Mutating a helical minibinder against BtsR

The starting design is a 64-residue minibinder that lays two helices against BtsR, a transcriptional regulatory protein from Escherichia coli O6:H1. All structures and outcomes here come from computed models of the complex, not from measurements.

Target sequence: MIKVLIVDDEPLARENLRVFLQEQSDIEIVGECSNAVEGIGAVHKLRPDVLFLDIQMPRISGLEMVGMLDPEHRPYIVFLTAFDEYAIKAFEEHAFDYLLKPIDEARLEKTLARLRQERSKQDVSLLPENQQALKFIPCTGHSRIYLLQMKDVAFVSSRMSGVYVTSHEGKEGFTELTLRTLESRTPLLRCHRQYLVNLAHLQEIRLEDNGQAELILRNGLTVPVSRRYLKSLKEAIGL

Starting binder sequence: SPFDGLSLEELRATHAALRDRYYEVLDKALEARNSGSPEEEAYKQQLAEILELMQEVQAVIDAQ

Co-folded model of the target and the binder:
């Protein structure tokens, strides 16, 4: 169930959105608020997954309201906006989506499809308890530091010269993070003493007669699996 | 204004077309943001231009 909070000062706007959302079997509207003060309290109390938030509200705008939310418990935000000077300002706030009023049902369906997809990704990327997930791996190149997003990581390898991250495109980058840190703070799976793999890029497991294995990635690269890790790898992919 | 002289029906059709274009560009901007692409800034500029045109069309509609 996706928990939804609606914050809009116009009762008809709330009703129209509520009627559409109630038709969705996987959505629960946990509350509706007519102003930012109620909305802030409701976000804290009800802990919604998604906040549909009107920008143009009297006294405290939706943009100002977002700045007052607890950043550690912030829901996905979908702004509801008119096509005025505040719409582009809203884009600077890095929300999940930005819907023009009056809300188009076809667009709202697309927003919901994207929300469902993002929740599915969260469910399969569960992390050990009490650890803050890394959203990216910092890599160093000549005269620069760049951030490799987790979705683009194919595997990580430890060598004598350090720890290297290989992208799904086959490019390598050096990182100062350790395999231990990456294993504990990312969805990457240990498959060898010297390797972590991203299961999202796994195409094939090739079993060998000696009880070892090789992972064939979607980009054609191979990653070794030692005997110690083969069982946990099979369990991670539902074998 | 390029919208002067349009009928109300034509103005509403123009507004609807701009609205469709807004969502096309928005999806590209969000994809660029999620992938860290420098193209995001260009898409943001296009969104700003589309929104300005929508405001101009709406002002002509409201003057009817």
């Amino acid at each position: 169930m996706i928990k939804v909070l609606i914050v809009d000062d116009e009762p008809l706007a709330r009703e129209n959105l509520r009627v559409f959302l109630q038709e969705q079997s996987d959505i629960e509207i946990v509350g509706e608020c007519s102003n930012a003060v109620e909305g802030i309290g409701a976000v804290h109390k009800l802990r919604p997954d998604v906040l549909f938030l009107d920008i143009q509200m009297p006294r405290i705008s939706g943009l100002e309201m977002v700045g007052m939310l607890d950043p550690e418990h912030r829901p996905y935000i979908v702004f509801l906006t008119a096509f005025d000077e505040y719409a582009i300002k809203a884009f600077e706030e890095h929300a999940f989506d930005y819907l023009l009023k009056p809300i188009d049902e076809a667009r709202l369906e697309k927003t919901l499809a994207r929300l469902r997809q993002e929740r599915s990704k969260q469910d399969v990327s569960l992390l050990p308890e009490n650890q803050q997930a890394l959203k990216f791996i910092p890599c160093t190149g000549h005269s620069r530091i760049y951030l490799l997003q987790m979705k683009d990581v194919a595997f990580v390898s430890s060598r004598m010269s350090g720890v290297y991250v290989t992208s799904h495109e086959g490019k390598e980058g050096f990182t100062e993070l350790t395999l231990r840190t990456l294993e504990s703070r990312t969805p990457l799976l240990r498959c060898h003493r010297q390797y972590l793999v991203n299961l999202a890029h796994l195409q094939e497991i090739r079993l060998e007669d000696n009880g070892q294995a090789e992972l064939i990635l979607r980009n054609g690269l191979t990653v070794p699996v030692s005997r110690r890790y083969l069982k946990s790898l099979k369990e991670a992919i539902g074998l | 204004s390029p919208f002067d002289g349009l009928s109300l029906e034509e103005l509403r059709a123009t507004h609807a077309a701009l609205r469709d274009r807004y969502y096309e560009v928005l999806d590209k901007a969000l994809e660029a943001r999620n992938s860290g692409s420098p193209e995001e800034e260009a898409y943001k500029q296009q969104l700003a231009e589309i929104l300005e045109l929508m405001q101009e069309v709406q002002a002509v509609i409201d003057a009817q």

The binder's first helix covers the target's Phe91, Tyr98 and Leu100, with binder Asp27 forming salt bridges to target Arg107 and Lys110. The second helix rests on the target's Phe83, Ala87, Ile88 and Phe91, and pairs its Lys44 with target Glu92. Each step mutates the working design, meaning the best binder so far, and is compared with it.

What does Leu51Met do in the second helix? Predicted binding is about the same, so leucine stays. Methionine keeps the contacts with target Phe83, Ala87 and Ile88 and also reaches Phe91, but losses elsewhere, including the salt bridge to target Lys110, may offset that reach.

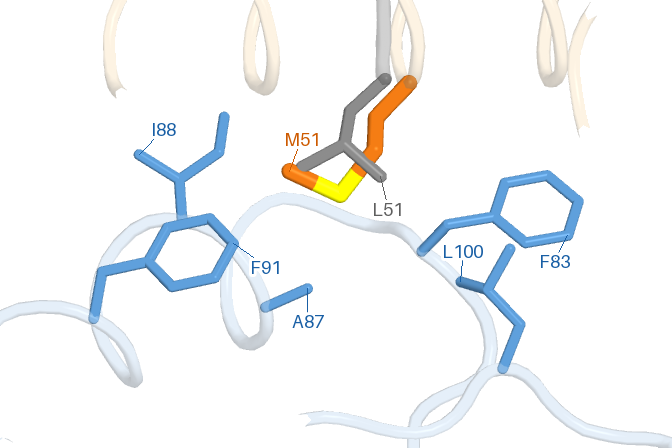
Leu51Met, with the old side chain in gray, the new one in orange and target Phe83, Ala87, Ile88, Phe91 and Leu100 in blue. The close-ups each come from a single predicted structure, whose polar contacts are dashed; the description keeps to bonds found in a majority of the models.

How does Gln46Glu fare on the same helix? It ranks about level and is set aside. Neither side chain holds a steady contact with the target, so the added charge probably has little to act on.

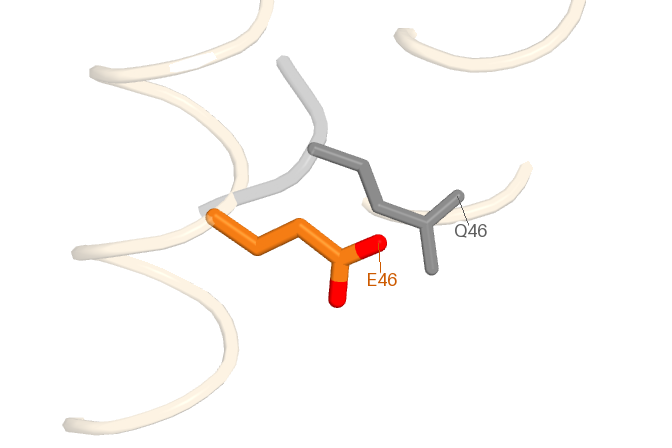
Gln46Glu, with no target residue near enough to draw.

What happens with Gln55Asn? The ranking hardly moves, and glutamine remains. Glutamine lies against target Phe83 and Asp84, whereas the shorter asparagine only grazes Phe83, a loss this version of the binder seems to tolerate.

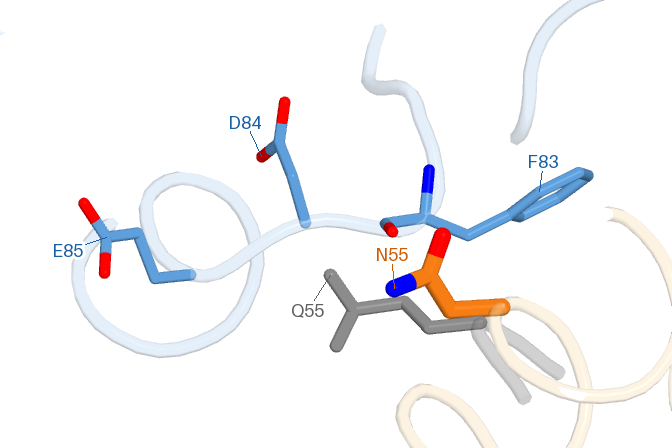
Gln55Asn beside target Phe83, Asp84 and Glu85.

What comes of Ser35Asp + Leu47Met, one mutation in each helix? The pair is predicted to stabilize the complex, and both enter the working design. Position 35 stays peripheral, brushing target Gly141 instead of Gln149. At 47, leucine touches only target Phe91, while methionine spans Ile88 and Phe91 and may fill that hydrophobic patch better. Binder Arg19 also trades its hydrogen bonds to the target backbone for a salt bridge with target Asp104. This step cannot assign the gain to either mutation alone.

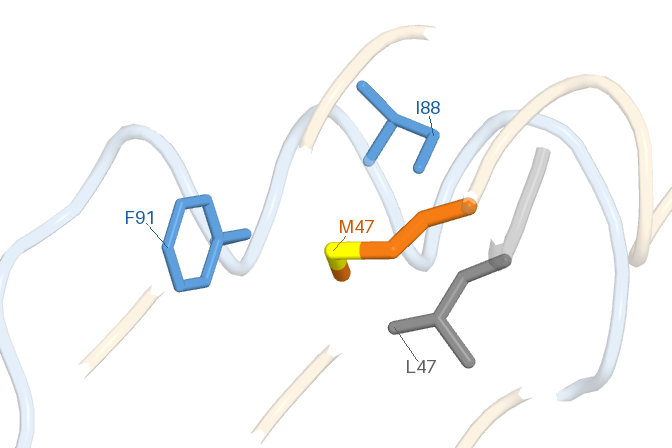
Leu47Met with target Ile88 and Phe91.

How does the complex respond to Gln55Leu? Predicted binding is essentially unchanged, and the mutation is dropped. Leucine holds on to target Phe83 but not Asp84, as suits a nonpolar side chain. The salt bridge from binder Arg19 to target Asp104 also disappears, with no evident net cost.

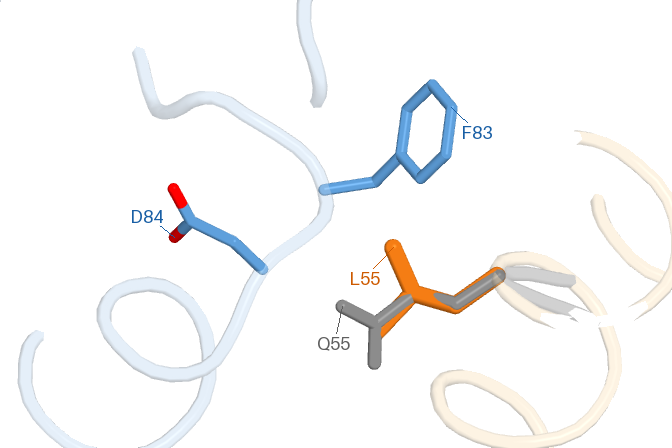
Gln55Leu near target Phe83 and Asp84, with the old binder overlaid on the new pose.

What does Gln55Asn do now that the binder carries Asp35 and Met47? This time it ranks lower, so glutamine stays. Asparagine touches target Phe83 and hydrogen-bonds to its backbone, but gives up Asp84. Binder Leu51 also loses target Ala87, and binder Met54 loses Phe83. The effect of shortening this side chain apparently depends on the surrounding packing.

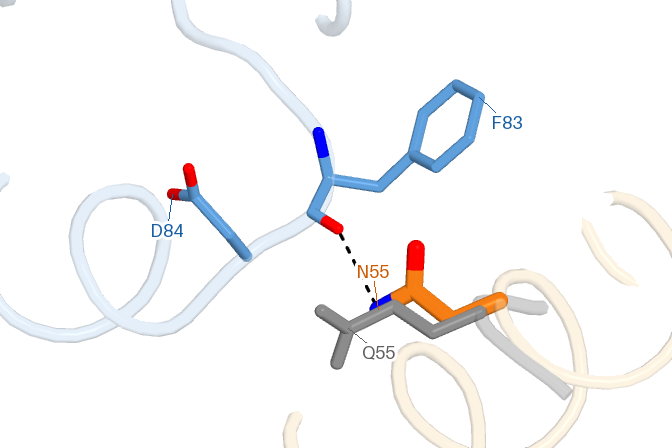
Gln55Asn next to target Phe83 and Asp84.

What is the effect of Arg33Leu, late in the first helix? It is predicted to weaken binding greatly and is discarded. Arginine lies against target Phe91 and His94 while hydrogen-bonding to Tyr98 and the Phe91 backbone. Leucine's side chain cannot make those bonds. The binder shifts, and residue 33 ends up by target Arg190 and Arg193, which suggests that arginine anchors the pose.

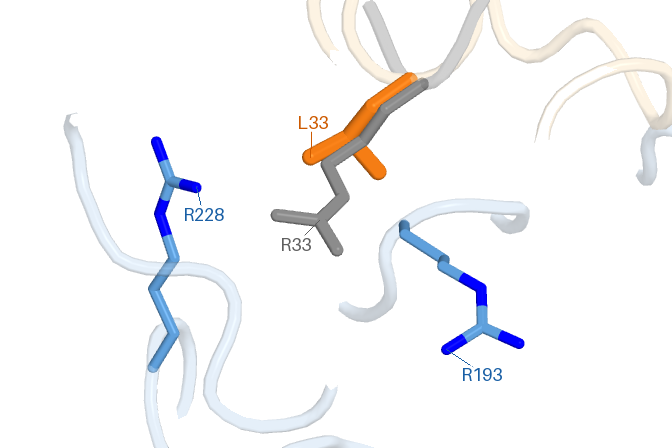
Arg33Leu with target Arg193 and Arg228, the old binder superimposed on the new pose.

And Arg33Asn? Predicted binding is weaker, and arginine is retained. Asparagine still touches target Phe91 and His94 and forms a hydrogen bond to His94, but the bonds to Tyr98 and the Phe91 backbone are gone. Polarity alone seems insufficient without arginine's length and its several hydrogen-bond donors.

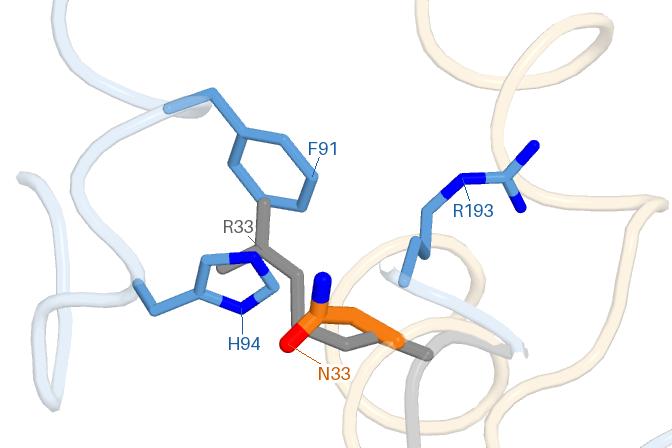
Arg33Asn with target Phe91, His94 and Arg193, the old binder laid over the new pose.

Where does His15Phe, earlier in that helix, leave the design? It ranks higher and becomes the working design. Both rings contact target Phe83, so no new partner explains the gain. A plausible reason is that the larger, less polar phenyl ring makes a better hydrophobic match for it.

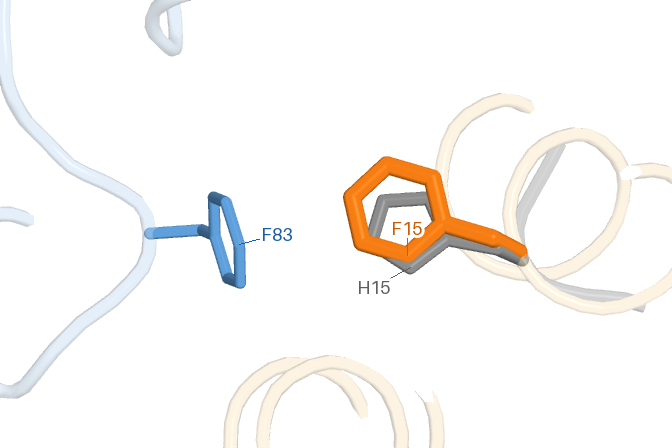
His15Phe beside target Phe83.

What follows from Leu51Phe? It is predicted to destabilize the complex and is not kept. The ring retains leucine's contacts with target Phe83, Ala87, Ile88 and Leu100 and adds Asp84. However, binder Tyr23 and Met54 lose their packing against Leu100, and binder Met47 loses Ile88. Since flexible methionine is tolerated here, the rigid ring probably crowds its neighbours.

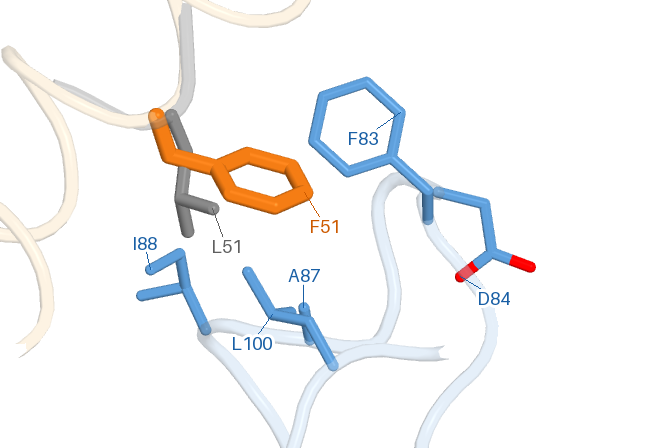
Leu51Phe among target Phe83, Asp84, Ala87, Ile88 and Leu100, with the old binder overlaid on the new pose.

How does Leu30Met, in the first helix, compare? Predicted binding is slightly stronger, and the mutation is carried forward. Both side chains rest on target Phe91 and Tyr98. Methionine's flexibility and polarizable sulfur may let it settle a little better against these aromatic rings.

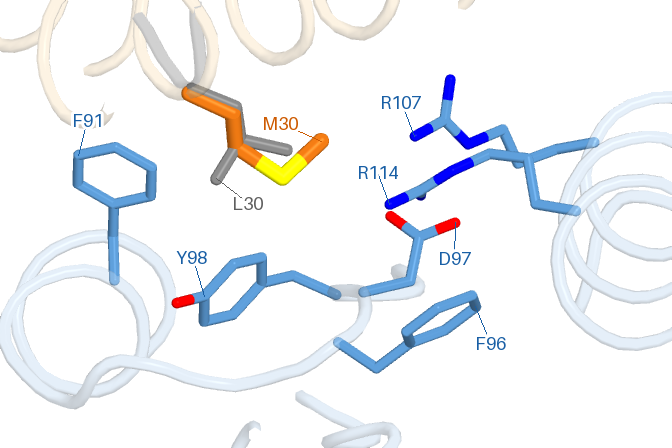
Leu30Met with target residues including Phe91 and Tyr98, the old binder superimposed on the new pose.

What about Ala16Ser + Asp35Ser? The pair ranks about the same and is left out. Position 16 has no stable target contact either way, and position 35 gives up only a glancing touch with target Arg144. This hints that Met47 matters more than Asp35 in their joint gain.

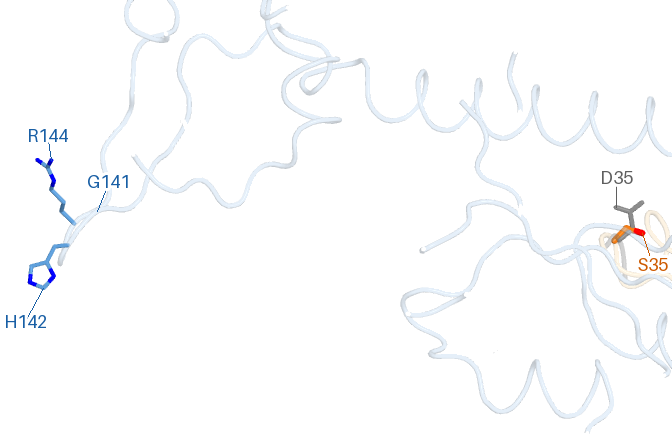
Asp35Ser near target Gly141, His142 and Arg144.

What does Glu9Ala + Asp35Ala do? It makes no appreciable difference to predicted binding, so the working design stands. Two negative charges leave the first helix, but position 9 has no lasting target contact, and position 35 again loses only its faint contact with target Arg144. Neither charge appears important to the interface.

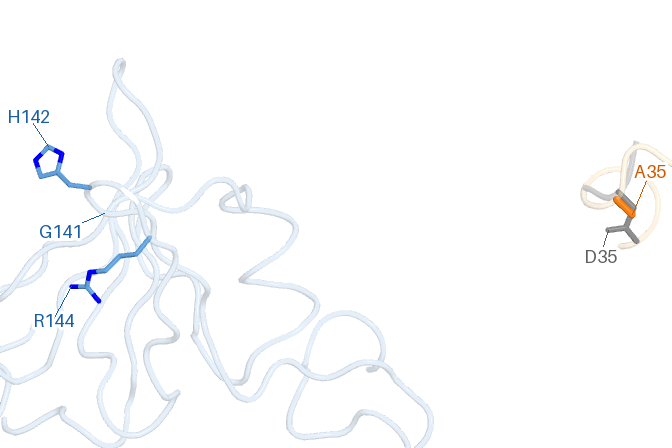
Asp35Ala near target Gly141, His142 and Arg144.

How does Met30Ile + Gln55Lys turn out? The design ranks lower, and neither mutation is adopted. Position 30 still meets target Phe91 and Tyr98, and position 55 still meets Phe83 and Asp84. Branched isoleucine may fit less well, and binder Asp27 now sits near the like-charged target Asp97, though that also occurs in the previous step without penalty. The contacts do not reveal which mutation is responsible.

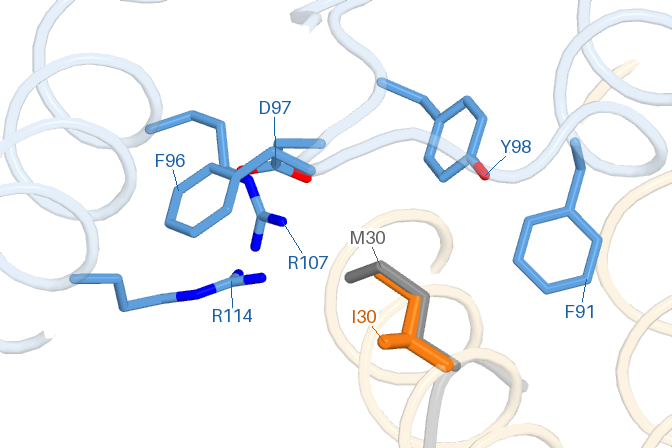
Met30Ile with target residues including Phe91, Asp97 and Tyr98.

What happens with Tyr23Glu, midway along the first helix? It is predicted to weaken binding, so tyrosine stays. Tyrosine lies against target Leu100 and Arg107 and hydrogen-bonds to the Leu100 backbone. Glutamate keeps only the Arg107 contact and puts a negative charge near target Asp104, which loses its salt bridge with binder Arg19. Lost packing and charge repulsion are both likely contributors.

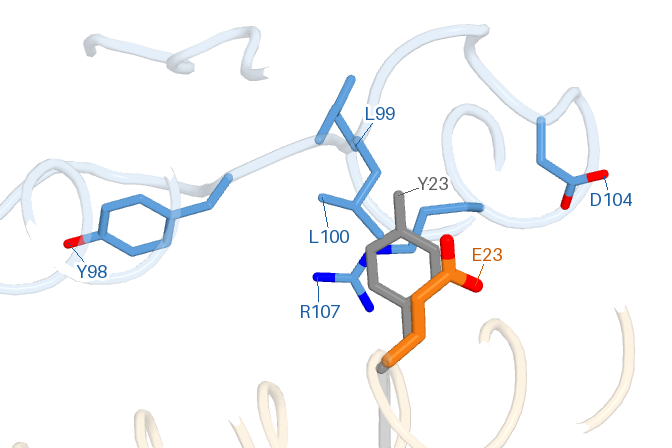
Tyr23Glu with target Tyr98, Leu99, Leu100, Asp104 and Arg107.

The best design overall carries His15Phe + Leu30Met + Ser35Asp + Leu47Met. It ranks far higher than the starting design, and its interface is predicted with confidence.

Final binder sequence: SPFDGLSLEELRATFAALRDRYYEVLDKAMEARNDGSPEEEAYKQQMAEILELMQEVQAVIDAQ

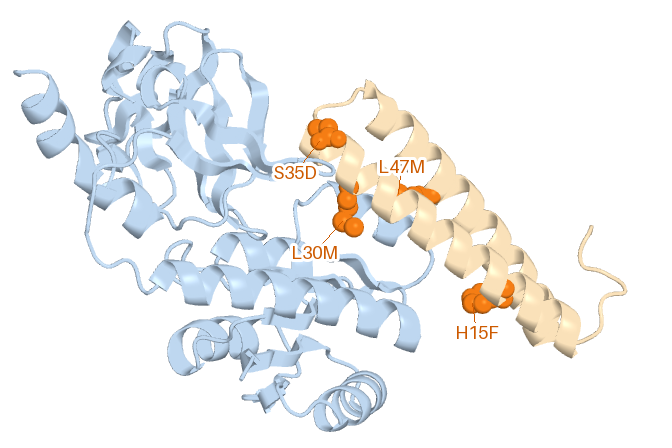
The whole final complex, with the target in pale blue, the binder in pale orange and side chains that differ from the start as orange spheres.

What does this target want from a binder? The predictions favor hydrophobic cover over its Phe83, Ile88, Phe91, Tyr98 and Leu100. On the binder, that means phenylalanine at 15 against target Phe83, methionine at 30 and probably at 47 around target Phe91, and a medium-sized nonpolar residue such as leucine at 51. They also favor binder Tyr23 and Arg33, which combine packing with hydrogen bonds to the target backbone. Around this core, the best model has salt bridges from binder Arg19 to target Asp104, binder Asp27 to target Arg107 and Lys110, and binder Lys44 to target Glu92.

Binder positions 9, 16, 35 and 46 appear tolerant of the changes tried, and nothing tried at 55 outranks glutamine. The predictions argue against shorter replacements for Arg33, an acid at 23, a bulky ring at 51, isoleucine at 30 together with lysine at 55, and asparagine at 55 once Asp35 and Met47 are present.